# Mutating a minibinder against an SMI1/KNR4 family protein

The target is an SMI1/KNR4 family protein from Flavobacteriales, possibly a single domain of it. Its binding site combines nonpolar side chains on β-strands with loops rich in aspartate.

Target sequence: MSWDVAILKEKFDLNDQDYLPSPLGNRSEIVKELCALLPGLDFSDPSWGRYEGNGFSIEFSTGDDESVNTIMLHVRGGGDPMPVITLILLEQKWEAMDCSTGEFMDCKNMDDTSWVEFQKFRDKIIDRG

The starting binder, a helical protein of 81 residues: GLSLEELIEILKKRFYKVARKKWPQLKKKGIDKEVLDEMFERIVKTIKKKAEKDPEEGIKTAKKYIILVLFGRFESILRFL

This is the structural model for those sequences.
Amino acid sequence: MSWDVAILKEKFDLNDQDYLPSPLGNRSEIVKELCALLPGLDFSDPSWGRYEGNGFSIEFSTGDDESVNTIMLHVRGGGDPMPVITLILLEQKWEAMDCSTGEFMDCKNMDDTSWVEFQKFRDKIIDRG
Amino acid sequence: GLSLEELIEILKKRFYKVARKKWPQLKKKGIDKEVLDEMFERIVKTIKKKAEKDPEEGIKTAKKYIILVLFGRFESILRFL
């Protein structure tokens, strides 16, 4: 179970039924740029990056195609992943959507409320099982 | 905010619209119309099952599938169904 974030080229409205995504770019270039930005990011499989932070992990899913239109982040653990996500958004000039709320994240004022709520929900399920 | 029914309707329209745009790639991967229809049926079933346990989880799951569909992650969806 992970807290999921979609990295996108541009903001859009979930209610816009006609929207189709703009590409982020070429997968090999994206992998190269992300690895340069995040020391220790492991893209041994170009489709799946793995990053270990302090108390958290982030999987980067670039998908199956060479033209990448989104990168799905799967965030697990605890700690504070927001600085890593913020760095990516600022340096690449990309946007991010919280998959659980459908709301765009503000890279100039990152809010961890959804991440904290996810951790509480996850911990409630684990305590039951 | 949107109701679960409104989100499922948005999901349906996006699912088939994106599938039409990606149709040659999907066919190459063995995803025909019958497989697409079954995928959508299973997605809706999953959303409704989660909503029965917790209505907010149903909403969250629907939004997640809307995003996955919008960005053409059909093979990822198929693997998790």
């Amino acid at each position: 179970m992970s807290w999921d974030v979609a990295i996108l080229k541009e903001k859009f409205d979930l209610n816009d039924q006609d929207y189709l995504p703009s590409p982020l770019g070429n997968r090999s270039e994206i992998v190269k740029e992300l690895c340069a930005l995040l020391p220790g990011l492991d893209f041994s499989d170009p489709s799946w990056g793995r990053y270990e932070g302090n108390g958290f992990s982030i999987e980067f899913s670039t998908g199956d195609d060479e033209s990448v239109n989104t990168i799905m982040l799967h965030v697990r653990g605890g700690g504070d992943p927001m600085p890593v996500i913020t760095l990516i958004l600022l340096e690449q000039k990309w946007e991010a959507m919280d998959c659980s709320t459908g709301e765009f994240m503000d890279c100039k004022n990152m809010d961890d409320t959804s991440w904290v709520e996810f951790q509480k929900f996850r911990d409630k399920i684990i305590d039951r099982g | 905010g949107l109701s679960l029914e409104e989100l499922i309707e948005i999901l349906k329209k996006r699912f088939y619209k994106v599938a039409r745009k990606k149709w040659p790639q999907l066919k190459k991967k063995g995803i025909d119309k019958e497989v697409l229809d079954e995928m959508f049926e299973r997605i809706v079933k999953t959303i409704k099952k989660k909503a029965e346990k917790d209505p907010e989880e149903g909403i969250k799951t629907a939004k997640k599938y809307i995003i996955l569909v919008l960005f053409g992650r059909f093979e990822s969806i198929l693997r998790f169904l």

Every structure and binding effect described here is predicted by computation, not measured. Each mutant is compared with the baseline, the best design so far, and its mutations carry forward only if it ranks higher. Residues belong to the binder unless marked as the target's.

## p.Ile67Gln + p.Leu70Ile

This pair ranks lower than the starting design. In helix 3, Ile67 rests on target Met97 and Cys99, and Leu70 on target Phe12, Tyr19 and Pro21. The mutant cannot be placed reliably, but a polar glutamine plausibly suits this nonpolar surface poorly.

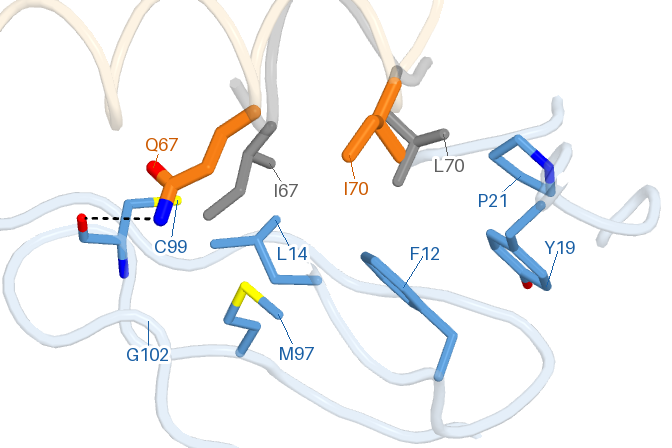
p.Ile67Gln + p.Leu70Ile near target Phe12 and Met97, with old side chains gray, new ones orange and target residues blue. Throughout, dashed lines are the polar contacts of just the one model drawn; some don't hold up in repeat predictions, and the text doesn't count them.

## p.Phe71Trp + p.Arg73Tyr

With these mutations the design ranks far lower. Phe71 nestles among target Leu8, Phe12, Pro21, Asn69 and Thr70, while loop residue Arg73 hydrogen-bonds to target Ser61 and Thr70. No dependable pose emerges; tryptophan may be too bulky, and tyrosine lacks arginine's multiple hydrogen-bond donors.

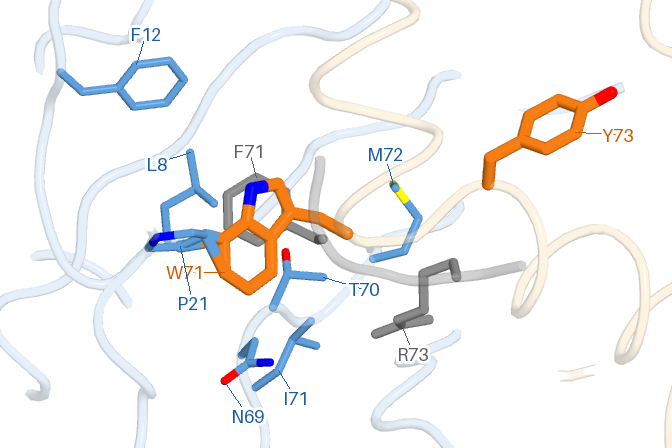
p.Phe71Trp + p.Arg73Tyr beside target Leu8, Phe12 and Thr70.

## p.Lys21Tyr + p.Arg73Ser

The mutant ranks lower, and its placement is uncertain. Lys21 in helix 1 only grazes target Leu20, so the likelier cost lies with serine, which is probably too short to reach the partners of Arg73.

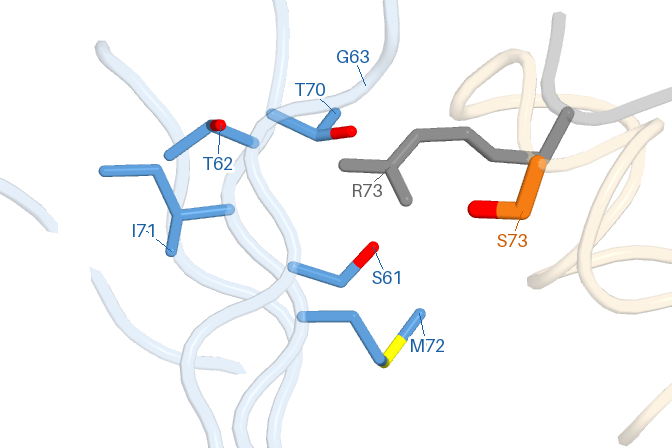
p.Arg73Ser beside target Ser61 and Thr70.

## p.Arg14Lys + p.Leu70Glu

This combination ranks far lower and yields no trustworthy pose. Arg14 in helix 1 normally hydrogen-bonds to the backbone of target Asp16, which lysine might also do. Glutamate is more suspect, since burying its charge against target Phe12 and Pro21 would be costly.

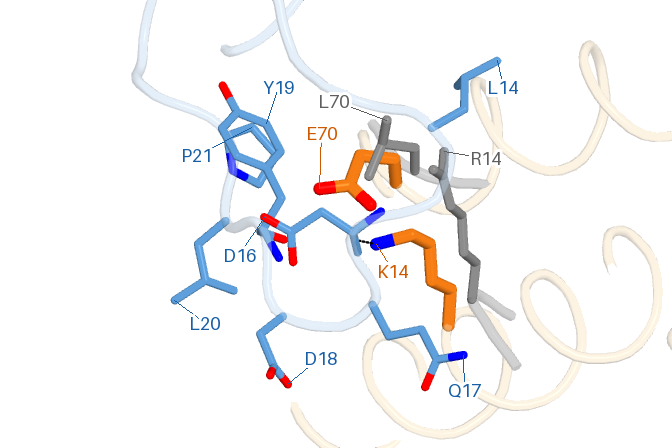
p.Arg14Lys + p.Leu70Glu with target Asp16, Tyr19 and Pro21.

## p.Ile10Val + p.Lys17Tyr

The ranking is essentially unchanged, so the starting design remains the baseline. Position 10 is marginal to the interface with either side chain. Further along helix 1, position 17 trades a salt bridge to target Asp18 for packing against target Leu20, perhaps an even exchange.

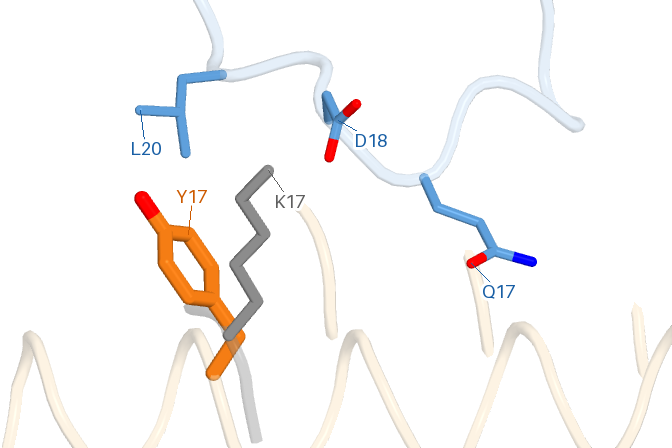
p.Lys17Tyr with target Asp18 and Leu20.

## p.Glu57Tyr + p.Lys60Arg

This mutant ranks higher and becomes the baseline. Glu57 in helix 3 has no stable partner, whereas Tyr57 lies against target Met1, Phe121 and Ile125. Position 60 moves from touching target Ser100 to a salt bridge with target Glu117 and packing on target Phe121.

Covering this nonpolar face of a target helix plausibly supplies the gain, although the mutations cannot be separated. The binder also shifts: Lys21 gains a salt bridge to target Asp18, while Arg14, Lys22 and Lys63 lose polar contacts.

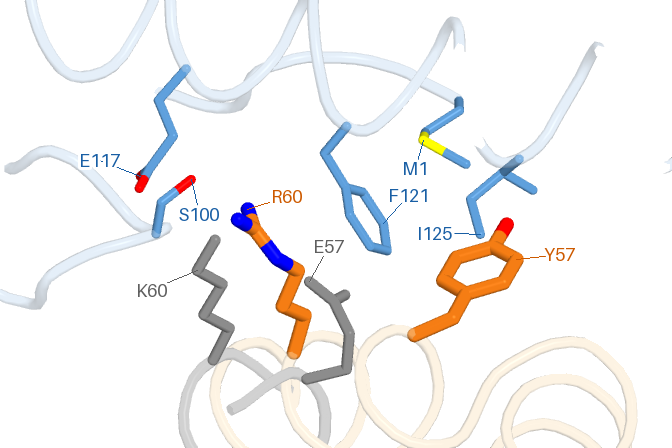
p.Glu57Tyr + p.Lys60Arg with target Met1, Glu117, Phe121 and Ile125.

## p.Glu52Lys + p.Lys63Phe + p.Leu70Ile

Together these rank far higher, and all three carry forward. Phe63 meets target Ser100 and Thr101, where the baseline's lysine makes no lasting contact. Leu70 only brushes the target in the shifted pose, but Ile70 settles against target Phe12. Position 52 in helix 2 has no steady partner either way, though lysine may complement the target's net negative charge. Arg14 and Arg60 also gain hydrogen bonds, and no single mutation can take the credit.

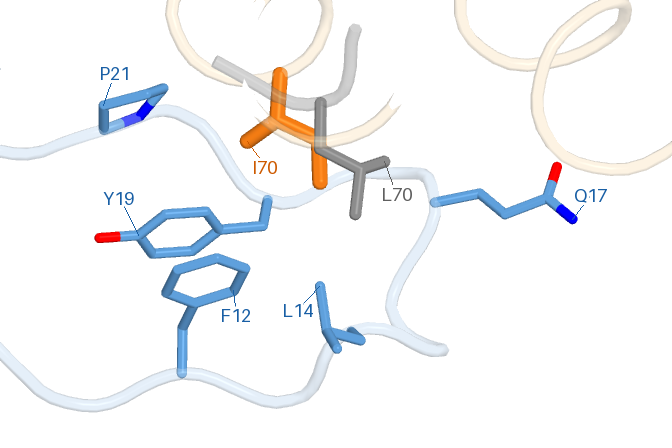
p.Leu70Ile among target Phe12, Leu14 and Tyr19.

## p.Arg14Lys + p.Arg60Trp + p.Glu75Tyr

The result ranks far lower than the new baseline. Lys14 keeps the hydrogen bonds to the backbone of target Leu14 and Asp16 but loses packing on target Gln17. Trp60 gives up the hydrogen bond to target Ser100 and leans on target Phe118 instead of Phe121. Tyr75 removes a like-charge approach to target Asp64, but any relief appears outweighed.

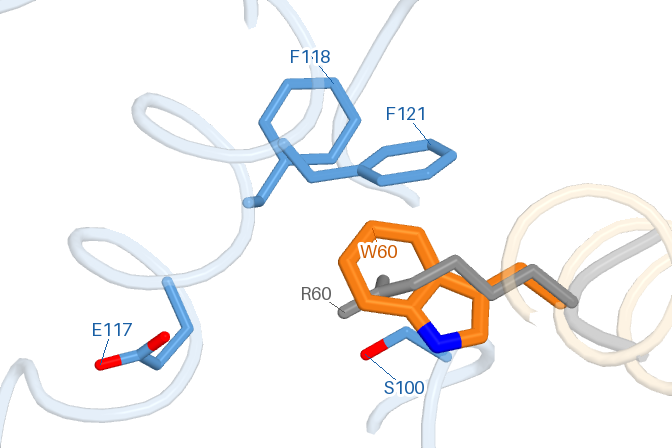
p.Arg60Trp near target Ser100, Phe118 and Phe121.

## p.Lys29Phe + p.Glu56Met + p.Arg79Phe

These three substitutions rank far lower. Salt bridges from Lys29 to target Asp65 and from Glu56 to target Lys124 disappear. Met56 scarcely reaches target Phe121, and neither phenylalanine finds a partner. Nonpolar side chains seem poor replacements where the target offers charge.

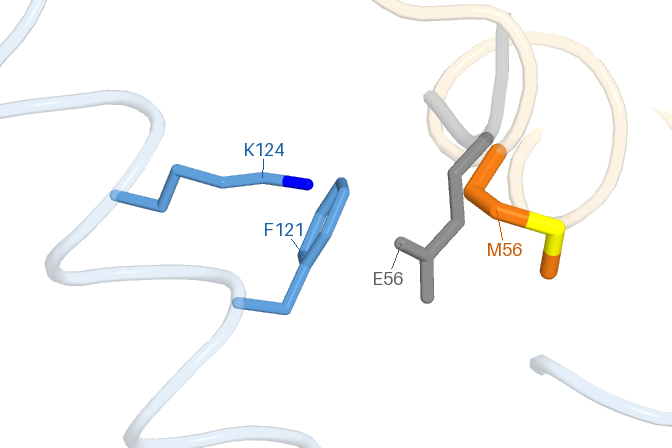
p.Glu56Met beside target Phe121 and Lys124.

## p.Lys21Arg + p.Asp54Pro + p.Arg60Ile

This mutant ranks lower. Position 21 still touches target Leu20, and both Pro54 and Ile60 pack against target Phe121. However, loop position 54 loses salt bridges to target Lys124 and Arg128, and position 60 its hydrogen bond to target Ser100. Packing alone apparently does not compensate.

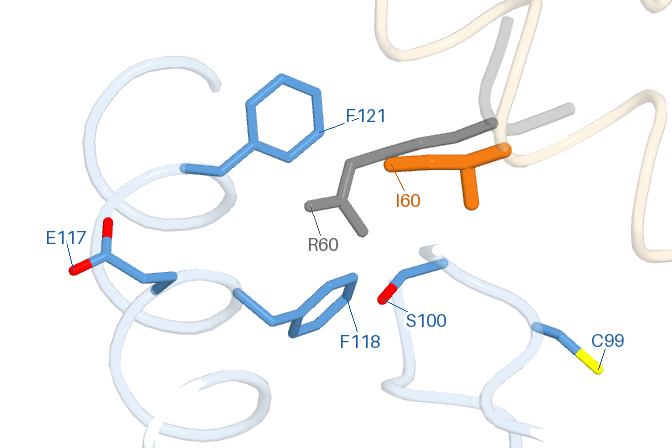
p.Arg60Ile near target Ser100 and Phe121.

## p.Arg14Phe + p.Tyr57Met + p.Phe80Ser

A far lower rank follows these mutations. Phe14 touches target Gln17, but its ring cannot donate arginine's hydrogen bonds. Met57 retains target Phe121 and Ile125 while losing target Met1, and Ser80 drops a faint contact with target His74. Each loss may contribute.

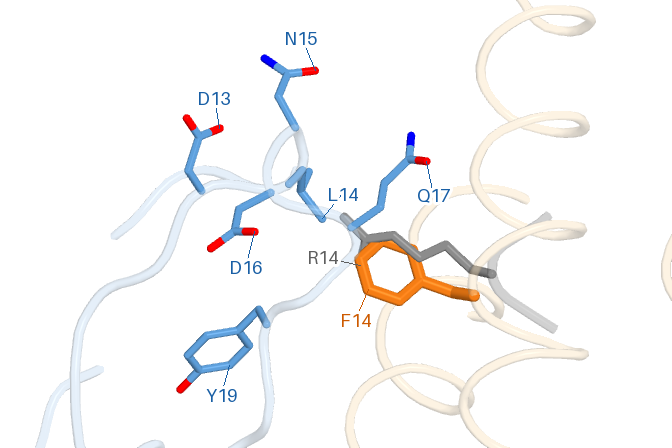
p.Arg14Phe beside target Leu14, Asp16 and Gln17.

## p.Phe63Lys + p.Ser76Leu

The pair ranks higher and is adopted as the baseline. Ser76 in helix 4 makes no consistent contact, whereas leucine reaches target Trp48 and Met72. The restored Lys63 lies against target Ser100 and Thr101 just as phenylalanine does, so that contact needs no ring. The new nonpolar packing is the likelier benefit, though Lys64 and Arg73 gain contacts too.

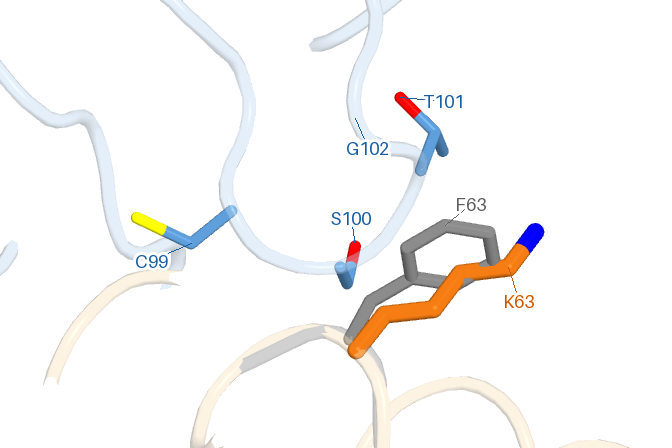
p.Phe63Lys beside target Ser100 and Thr101.

## p.Tyr57Ser + p.Lys64Leu

Against this baseline, the mutant ranks far lower. The small Ser57 keeps only target Phe121, letting go of target Met1 and Ile125. Leu64 in helix 3 still touches target Cys99 but loses the backbone hydrogen bond to it and the salt bridge to target Asp4. Both shape and charge pairing probably suffer.

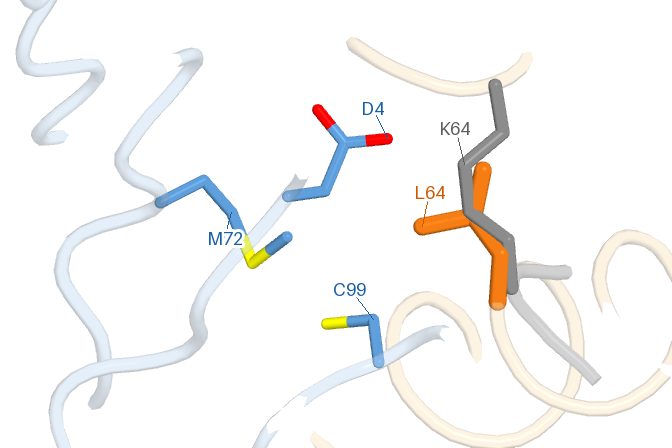
p.Lys64Leu with target Asp4 and Cys99.

## p.Ile10Met + p.Lys64Arg

This design ranks about level with the baseline and is not kept. Met10 merely skims the loop around target Asn15. Arg64 preserves the salt bridge to target Asp4 and the backbone bond to target Cys99, suggesting that either positive side chain can serve.

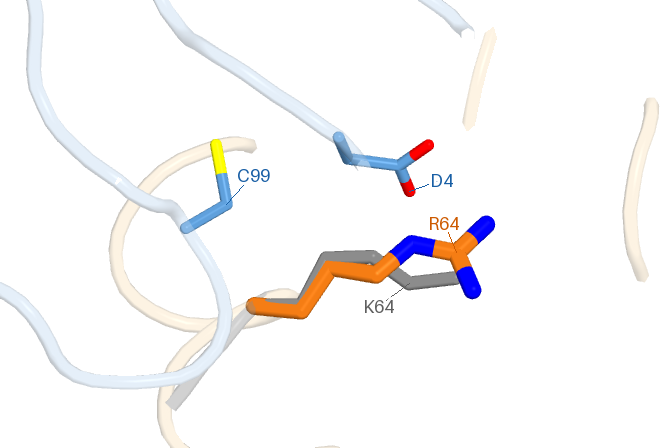
p.Lys64Arg with target Asp4 and Cys99.

## p.Arg14Ile + p.Lys64Arg

Here the mutant ranks lower. Ile14 loses arginine's hold on target Leu14, Asp16 and Gln17. Because the previous mutant tolerates Arg64, isoleucine is the likelier cause, although Arg64 now keeps only its salt bridge to target Asp4.

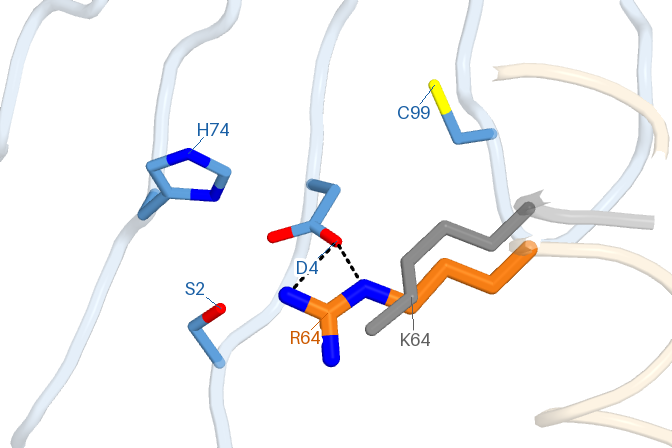
p.Lys64Arg among target Ser2, Asp4, His74 and Cys99.

## p.Lys29Arg + p.Phe71Val + p.Arg73Leu

These mutations rank lower, and the binder shifts. Arg29 pairs with target Asp65 but no longer with target Asp64. Val71 keeps target Leu8 and Phe12 and gains target Ala6, yet misses target Pro21 and Asn69. Leu73 forfeits the hydrogen bonds to target Ser61 and Thr70, plausibly loosening this end of the interface.

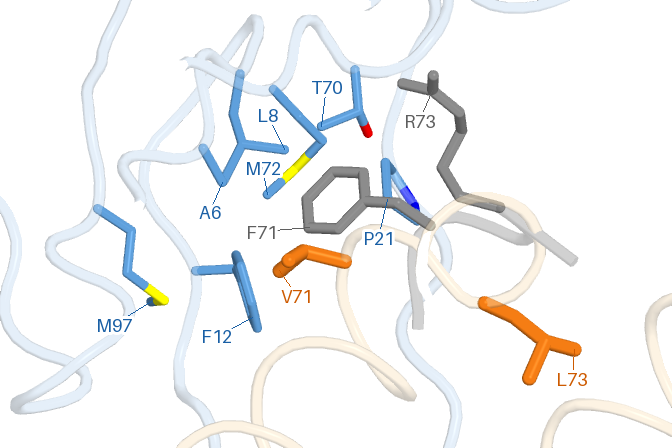
p.Phe71Val + p.Arg73Leu near target Ala6, Leu8, Phe12 and Thr70.

## The resulting design and its interface

The best design carries p.Glu52Lys + p.Glu57Tyr + p.Lys60Arg + p.Leu70Ile + p.Ser76Leu, with position 63 back at lysine. It ranks far higher than the start, and its interface is predicted with confidence.

Final sequence: GLSLEELIEILKKRFYKVARKKWPQLKKKGIDKEVLDEMFERIVKTIKKKAKKDPEYGIRTAKKYIILVIFGRFELILRFL

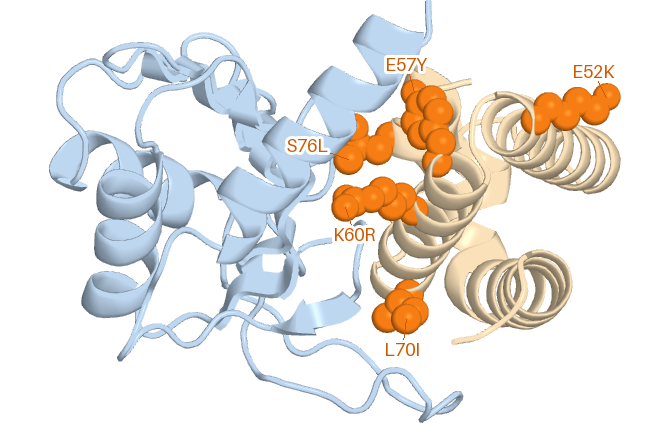
The final complex, with the target pale blue, the binder pale orange and side chains that differ from the start as orange spheres.

Because mutations come in groups, preferences at single positions remain inferences. The predictions favor a nonpolar center of Ile67, Leu68, Ile70 and Phe71 over target Leu8, Phe12, Met72 and Met97. They favor extending it with an aromatic residue at 57, against target Met1, Phe121 and Ile125, and leucine at 76, against target Trp48.

Around this center they favor arginine at 14, 60 and 73 for hydrogen bonding, positive charges at 29 and 64 facing target aspartates, and acidic residues at 54 and 56 facing target Lys124. They disfavor polar or charged residues in the center, a larger or smaller replacement for Phe71, and nonpolar substitutions that sacrifice these surrounding hydrogen bonds and salt bridges.